Mutating a helical minibinder against an LCCL domain-containing protein

The target was an LCCL domain-containing protein from Roseibacterium elongatum, possibly a single domain of the full protein. The site was a patch of strands and adjoining loops, rich in proline, glycine and valine, with a few charged side chains. All structures and binding outcomes described here were computed, not measured.

Target sequence: MLAVAGLAAPALADWTASPQSMGLAGQVGQGFPYQCPPTGAVSQVIWGSGHYTSDSAICPAAVHAGRIDVAPGGVVSVVVTGPQTAYGGISRFGVTSNAYGAWDQSYGFR

Starting binder, 64 residues: QDYNLSEAEYEELMAVLFVMLQFIDRLKKILKDSDAADLLQKAYDYVMDFSEDVQKDYRERQAA

Predicted structure:
């Protein structure tokens, strides 16, 4: 895959990854960049609005937050945050998030 | 700003900017206890600001 360009690049992230699945959800106050490839999908369930549970898929959450669109994708900066007592569910930009109660690990976007 | 990017140029630019952000993020972690950490955060934010401007421009063009 990556040898074709003559420059090795990291494997592209997919639209199902979350801070939890990447093992990054415990780094409160830390952030990381993430690339959402073009022609993605928003089929994964997410929880929250502005602040999302750590198991919410990043790229659908990024669409929900108004940062990228599904077709072109794009780059976001994820900011890991701590526990929240509630997460709001709302439909935005073609993505519906669920409400949730308390969760120990959260994130948002820069 | 009007960048006039094709689909292929946009995709390549996003990939390059992502690699830049990853390297800056790595440097921030290596140098977290030095004065350089603040400079690296500013560099990260500058590249991220540019990424957002490009994405906003491209999305507006797609919507038109």
């Amino acid at each position: 895959m990556l040898a074709v360009a003559g420059l090795a690049a990291p494997a592209l992230a997919d639209w199902t990854a979350s801070p939890q699945s990447m093992g990054l959800a415990g780094q409160v106050g830390q952030g990381f960049p993430y690339q959402c490839p073009p022609t993605g999908a928003v089929s994964q369930v997410i929880w929250g609005s502005g602040h999302y549970t750590s198991d919410s898929a990043i790229c659908p959450a990024a669409v929900h937050a108004g940062r990228i669109d599904v077709a072109p994708g794009g780059v976001v900066s994820v900011v890991v945050t701590g526990p929240q007592t509630a997460y709001g569910g709302i439909s935005r930009f073609g993505v519906t998030s669920n409400a949730y109660g308390a969760w120990d690990q959260s994130y948002g976007f820069r | 700003q009007d960048y006039n990017l094709s689909e292929a140029e946009y995709e390549e630019l996003m990939a390059v900017l992502f690699v830049m952000l990853q390297f800056i993020d790595r440097l921030k972690k290596i140098l977290k206890d030095s004065d350089a950490a603040d400079l690296l955060q500013k560099a990260y934010d500058y590249v991220m600001d540019f990424s957002e401007d490009v994405q906003k421009d491209y999305r507006e063009r797609q919507a038109a």

The binder met the site with two helices. The first lay along target Pro33 to Gln35 and reached Pro38 and Pro72. The second crossed target Gly74 to Ser77, with salt bridges to Arg110 and Asp69. Every mutation below is in the binder, and each mutant was made from and compared with the working design, the best one up to that point.

The first mutant was D25N/Q62L. Binder Asp25 had rested against target Pro33, while Gln62 had no lasting contact. Relative to the starting binder, the pair was predicted to strengthen the association, and it became the working design. Asn25 hydrogen-bonded to the backbone of target Gly31, and Leu62 settled against Pro72. An amide can donate a hydrogen bond where a carboxylate cannot, and leucine suits a proline ring, so either may have helped.

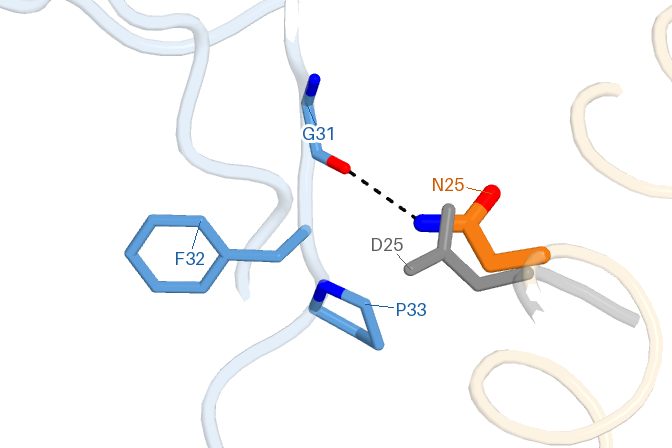
D25N beside target Gly31, Phe32 and Pro33, with the old side chain in gray, the new one in orange and the target in blue. In every panel, a dashed line is a polar contact in that particular model; the description keeps to bonds found in a majority of the models.

E11R/D49L replaced binder Glu11, which lay against target Pro38, and Asp49, which formed a salt bridge with target Arg110. This was likely a much poorer binder than the working design. Arg11 only grazed Pro38, Leu49 found no partner, and binder Glu52 and Met48 also lost hold of Arg110. Disruption of the acidic group around that arginine was a plausible cause.

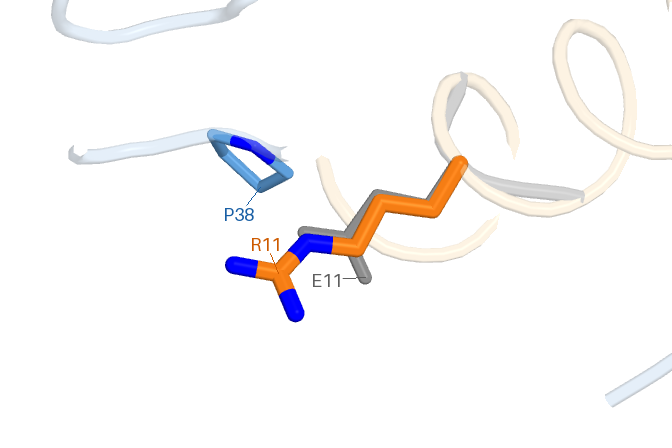
E11R near target Pro38.

E12R/Q55N changed binder Glu12, which had no regular contact, and Gln55, which lay over target Gly74 and Val75 and hydrogen-bonded to the Val75 backbone. Following these mutations, predicted binding was greatly reduced. The complex could not be modelled reliably, so no new contacts could be read. Asparagine is one carbon shorter than glutamine and may have been unable to reach the strand.

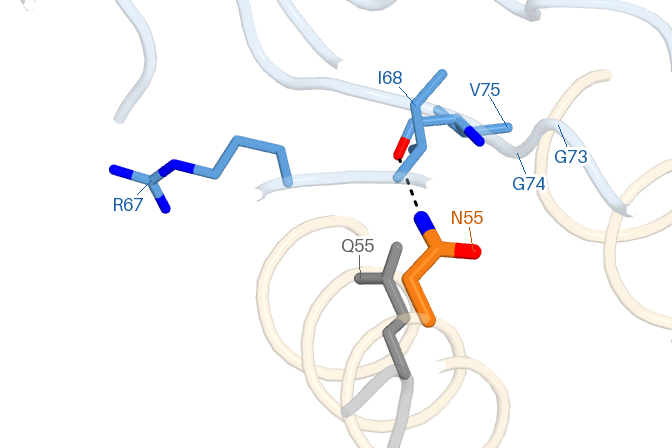
Q55N with target Arg67, Ile68 and Gly73 to Val75.

E11Y/Y44W put large rings in place of binder Glu11, next to target Pro38, and Tyr44, which touched target Pro33 and hydrogen-bonded to Ser77. With these mutations, modelled binding went down sharply. Trp44 still touched both residues but made no hydrogen bond. Tyr11 spread across target Pro38 and Pro72, while binder Tyr10 lost its contacts with Pro72 and Gly73. Crowding of Tyr10, the missing hydroxyl at 44, or both could have been responsible.

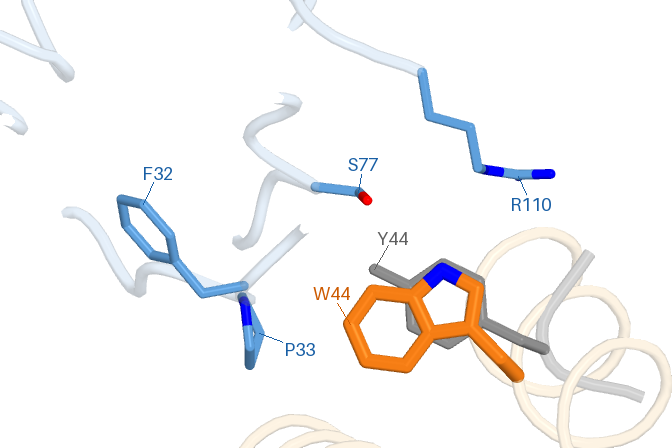
Y44W with target Phe32, Pro33, Ser77 and Arg110.

E11A/F18Y trimmed binder Glu11, the neighbor of target Pro38, and added a hydroxyl to Phe18, which covered target Pro33, Tyr34 and Gln35. On this prediction, the pair would make binding little different, and it was not kept. Tyr18 covered the same residues, and Ala11 only brushed target Gln35. This suggested that either ring could serve at 18 and that the glutamate was dispensable.

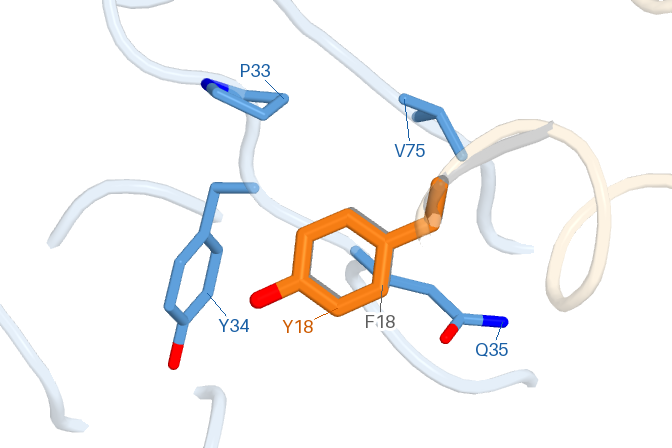
F18Y with target Pro33, Tyr34, Gln35 and Val75.

E52G/Y58R removed binder Glu52, a salt-bridge partner of target Arg110, and replaced Tyr58, which leaned on target Pro72. Relative to the working design, the pair greatly weakened the computed association. Arg58 still reached Pro72, but Gly52 touched nothing, and binder Asp49 and Met48 lost Arg110 as well. The contacts around that arginine again seemed interdependent, though glycine may also have destabilized the helix, and arginine may have matched the proline less well than a ring.

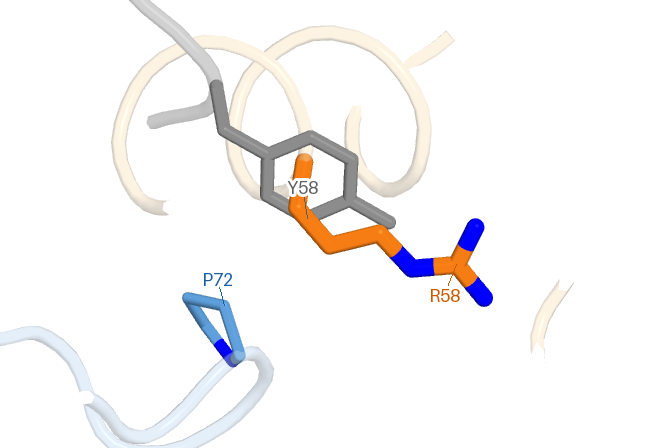
Y58R beside target Pro72.

E11I/M48A altered binder Glu11, at target Pro38, and Met48, which stretched across target Val76, Ser77 and Arg110. The result was likely a far poorer binder than the working design. No dependable bound structure emerged. Alanine could have left a hollow in the middle of the interface, but the isoleucine's share was unknown.

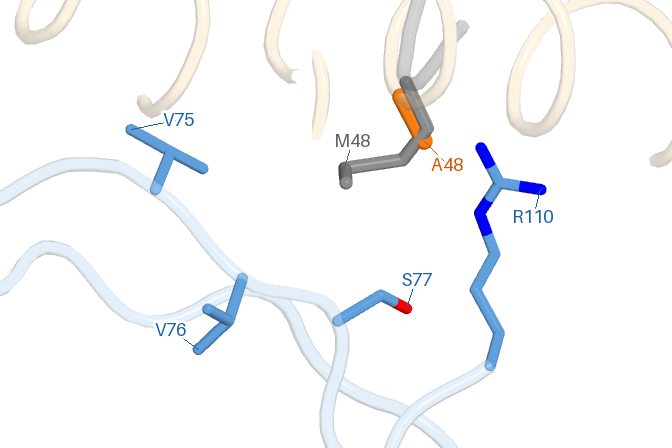
M48A with target Val75, Val76, Ser77 and Arg110.

E11Q/A15T changed binder Glu11, against target Pro38, and Ala15, which only just reached target Gln35. Following these mutations, predicted binding was enhanced, and this mutant became the working design. Gln11 kept the Pro38 contact and added a hydrogen bond to the backbone of target Pro72, while Thr15 hydrogen-bonded to Gln35. Both apparently supplied polar partners with little added bulk, and their contributions could not be separated.

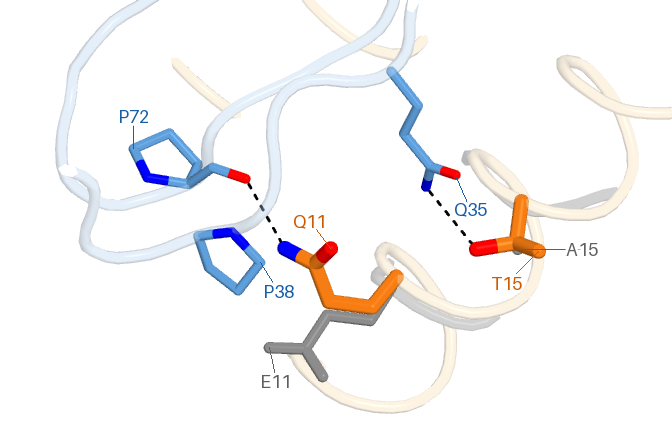
E11Q and A15T with target Gln35, Pro38 and Pro72.

Q1P/Q55T replaced binder Gln1, which made no lasting contact, and Gln55, with its hydrogen bond to the backbone of target Val75. With this pair, expected binding went down steeply. Pro1 stayed clear of the target, and Thr55 merely skimmed Gly73 and Gly74. Binder Arg59 also lost its hold on target Gly66, Arg67 and Ile68, suggesting that Gln55 had helped seat this end of the helix.

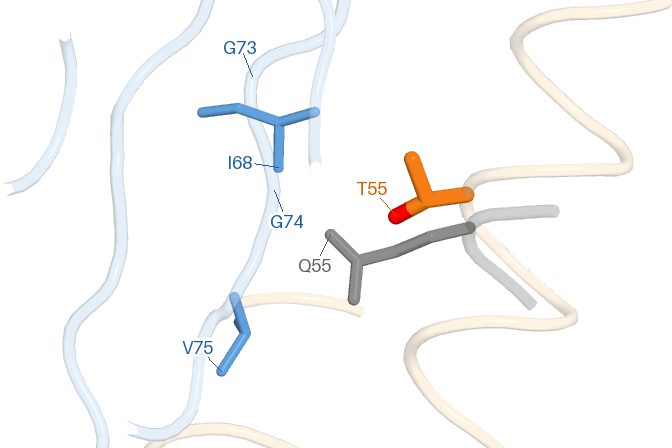
Q55T with target Ile68 and Gly73 to Val75.

D2E/Q55T paired the same substitution of binder Gln55, over target Gly74 and Val75, with a change at Asp2, which had no target partner. On this prediction, the mutations would make binding weaker. Glu2 remained free, Thr55 only grazed target Arg67, and binder Arg59 lost its hydrogen bond to that residue. Every shorter side chain at 55 had now accompanied a predicted loss, which pointed to glutamine's reach as the requirement.

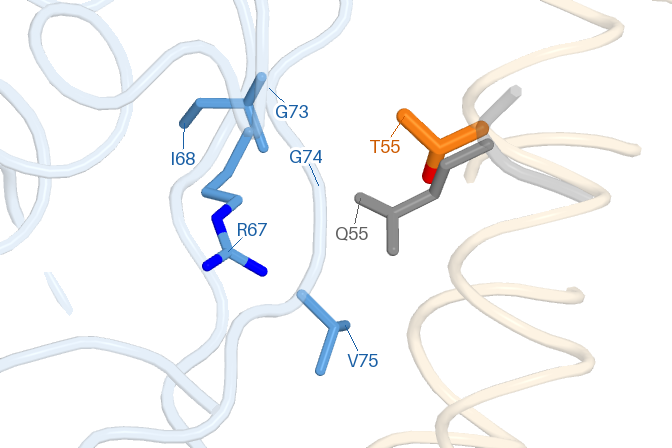
Q55T with target Arg67, Ile68 and Gly73 to Val75.

F23A/D33G removed binder Phe23, which touched target Leu7, and binder Asp33, a loop residue with no target contact. Relative to the working design, the pair did not appreciably alter the modelled association, and it was not kept. Neither new residue engaged the target, so the Leu7 contact was probably peripheral.

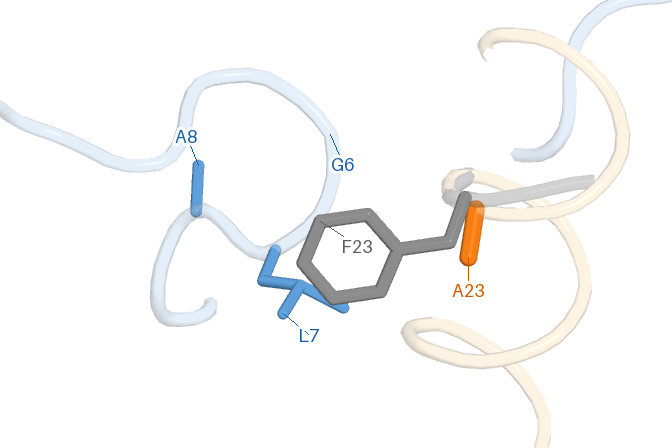
F23A near target Gly6, Leu7 and Ala8.

E12R/E60K reversed the charges of binder Glu12 and Glu60, neither of which engaged the target. This mutant was likely on par with the working design, which was retained. Both new side chains stayed out of the interface, and binder Tyr10 lost its hydrogen bond to target Gly73 without evident cost. Tolerance of Arg12 here made Q55N the likelier cause of the predicted loss in E12R/Q55N.

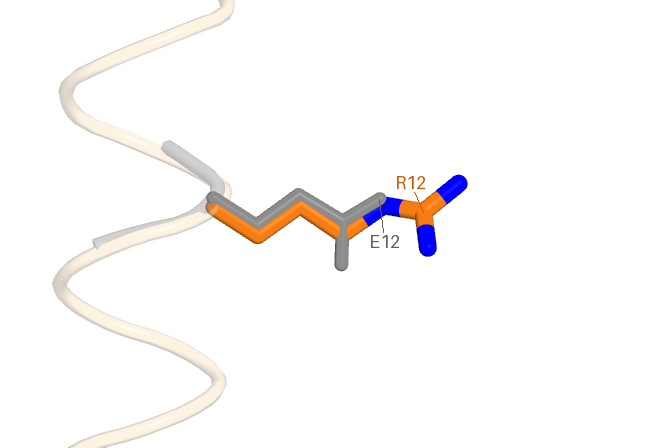
E12R, with no target residue close enough to be drawn.

N25D/L62K changed binder Asn25, hydrogen-bonded to the backbone of target Gly31, and Leu62, against target Pro72. Following these mutations, computed binding was reduced. Asp25 returned to target Pro33 without the hydrogen bond, Lys62 left Pro72, and binder Tyr44 slipped off Pro33. This mirrored the first mutant and supported the value of the pair, without showing which member mattered more.

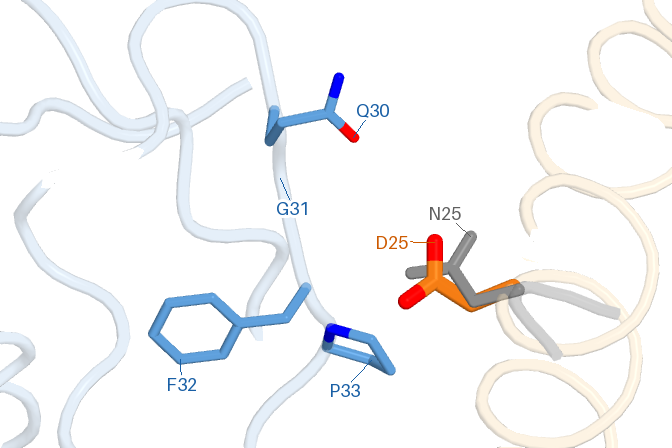
N25D with target Gln30, Gly31, Phe32 and Pro33.

Y10I/L21A replaced binder Tyr10, which lay against target Pro72 and hydrogen-bonded to the Gly73 backbone, and Leu21, which touched target Pro33. With these mutations, predicted binding went down a long way. Ala21 still met Pro33, but Ile10 lost the target. Binder Leu62 also left Pro72, and Arg59 lost target Gly66 and Ile68. Since the Gly73 bond had seemed expendable, the tyrosine ring may have been what steadied this region, although the smaller residue at 21 could have contributed.

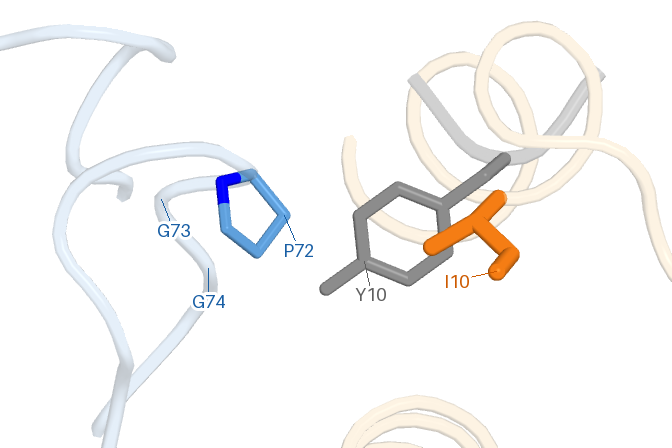
Y10I near target Pro72, Gly73 and Gly74.

Y44M/R59A replaced binder Tyr44, at target Pro33 and Ser77, and Arg59. That arginine hydrogen-bonded to the backbones of target Gly66 and Arg67, touched Ile68 and formed a salt bridge with Asp69. On this prediction, the pair would make binding weaker. Met44 made no lasting contact and Ala59 scarcely reached Asp69. Two polar anchors had gone together, and either loss could have explained the result.

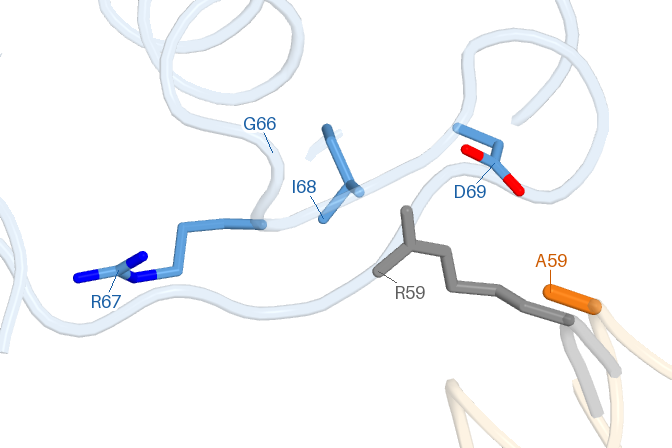
R59A with target Gly66, Arg67, Ile68 and Asp69.

D45H/R59H exchanged binder Asp45 and Arg59, the salt-bridge partners of target Arg110 and Asp69 respectively. Relative to the working design, the pair was predicted to weaken the association severely. The binder could not be placed with any certainty. Histidine is mostly uncharged at neutral pH and would probably have replaced neither salt bridge.

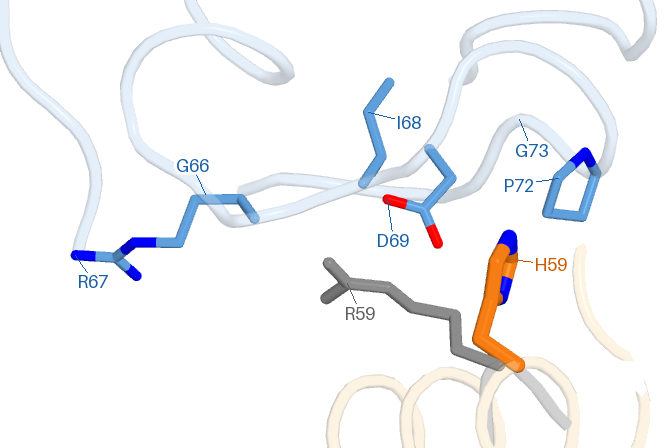
R59H with target Gly66 to Asp69, Pro72 and Gly73.

Y44I/M48Y changed binder Tyr44, at target Pro33 and Ser77, and Met48, which spanned target Val75 to Ser77 and Arg110. This was likely a poorer binder than the working design. Ile44 lost contact, while Tyr48 took over Pro33 and the Ser77 hydrogen bond and kept Arg110. However, it left both valines, and binder Asn25 lost its bond to target Gly31. One tyrosine apparently could not do the work of both original residues.

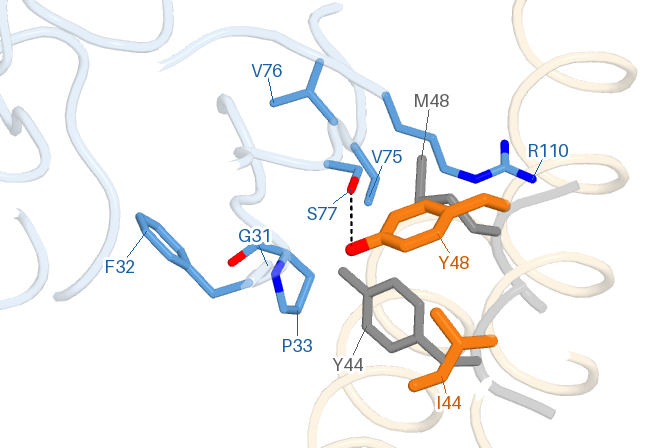
Y44I and M48Y with target Gly31 to Pro33, Val75 to Ser77 and Arg110.

The best design overall carried E11Q/A15T/D25N/Q62L. It was predicted to bind better than the starting binder, with a confidently modelled interface.

Final binder: QDYNLSEAEYQELMTVLFVMLQFINRLKKILKDSDAADLLQKAYDYVMDFSEDVQKDYRERLAA

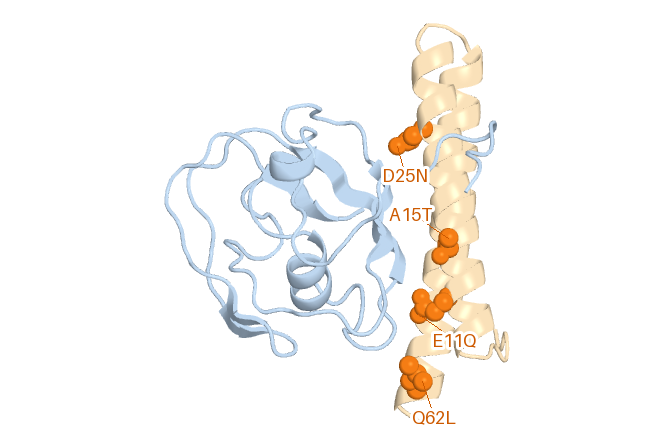
The whole final complex, with the target in pale blue, the binder in pale orange and the side chains that differ from the start as orange spheres.

Because mutations came in pairs, the preferences at single positions remained inferences. The predictions favored nonpolar cover for the target's prolines and valines: binder Tyr10, Tyr58 and Leu62 around Pro72, phenylalanine or tyrosine at 18 over Pro33 to Gln35, Leu21 at Pro33, and a long, flexible Met48 across Val75 to Ser77. They favored neutral hydrogen-bonding side chains of the right length, namely binder Gln55 for the target's Val75 backbone, Tyr44 for Ser77, Gln11 for the Pro72 backbone, Thr15 for Gln35 and Asn25 for the Gly31 backbone. They also favored complementary charges, with binder Asp45, Asp49 and Glu52 around target Arg110, and binder Arg59 facing target Asp69 and its loop.

The changes to avoid, on these predictions, were shortening binder residue 55, replacing Tyr10, Tyr44 or Met48, removing the salt-bridging residues, and putting arginine, tyrosine or isoleucine at 11. Binder positions 12, 23, 33 and 60 appeared to tolerate change.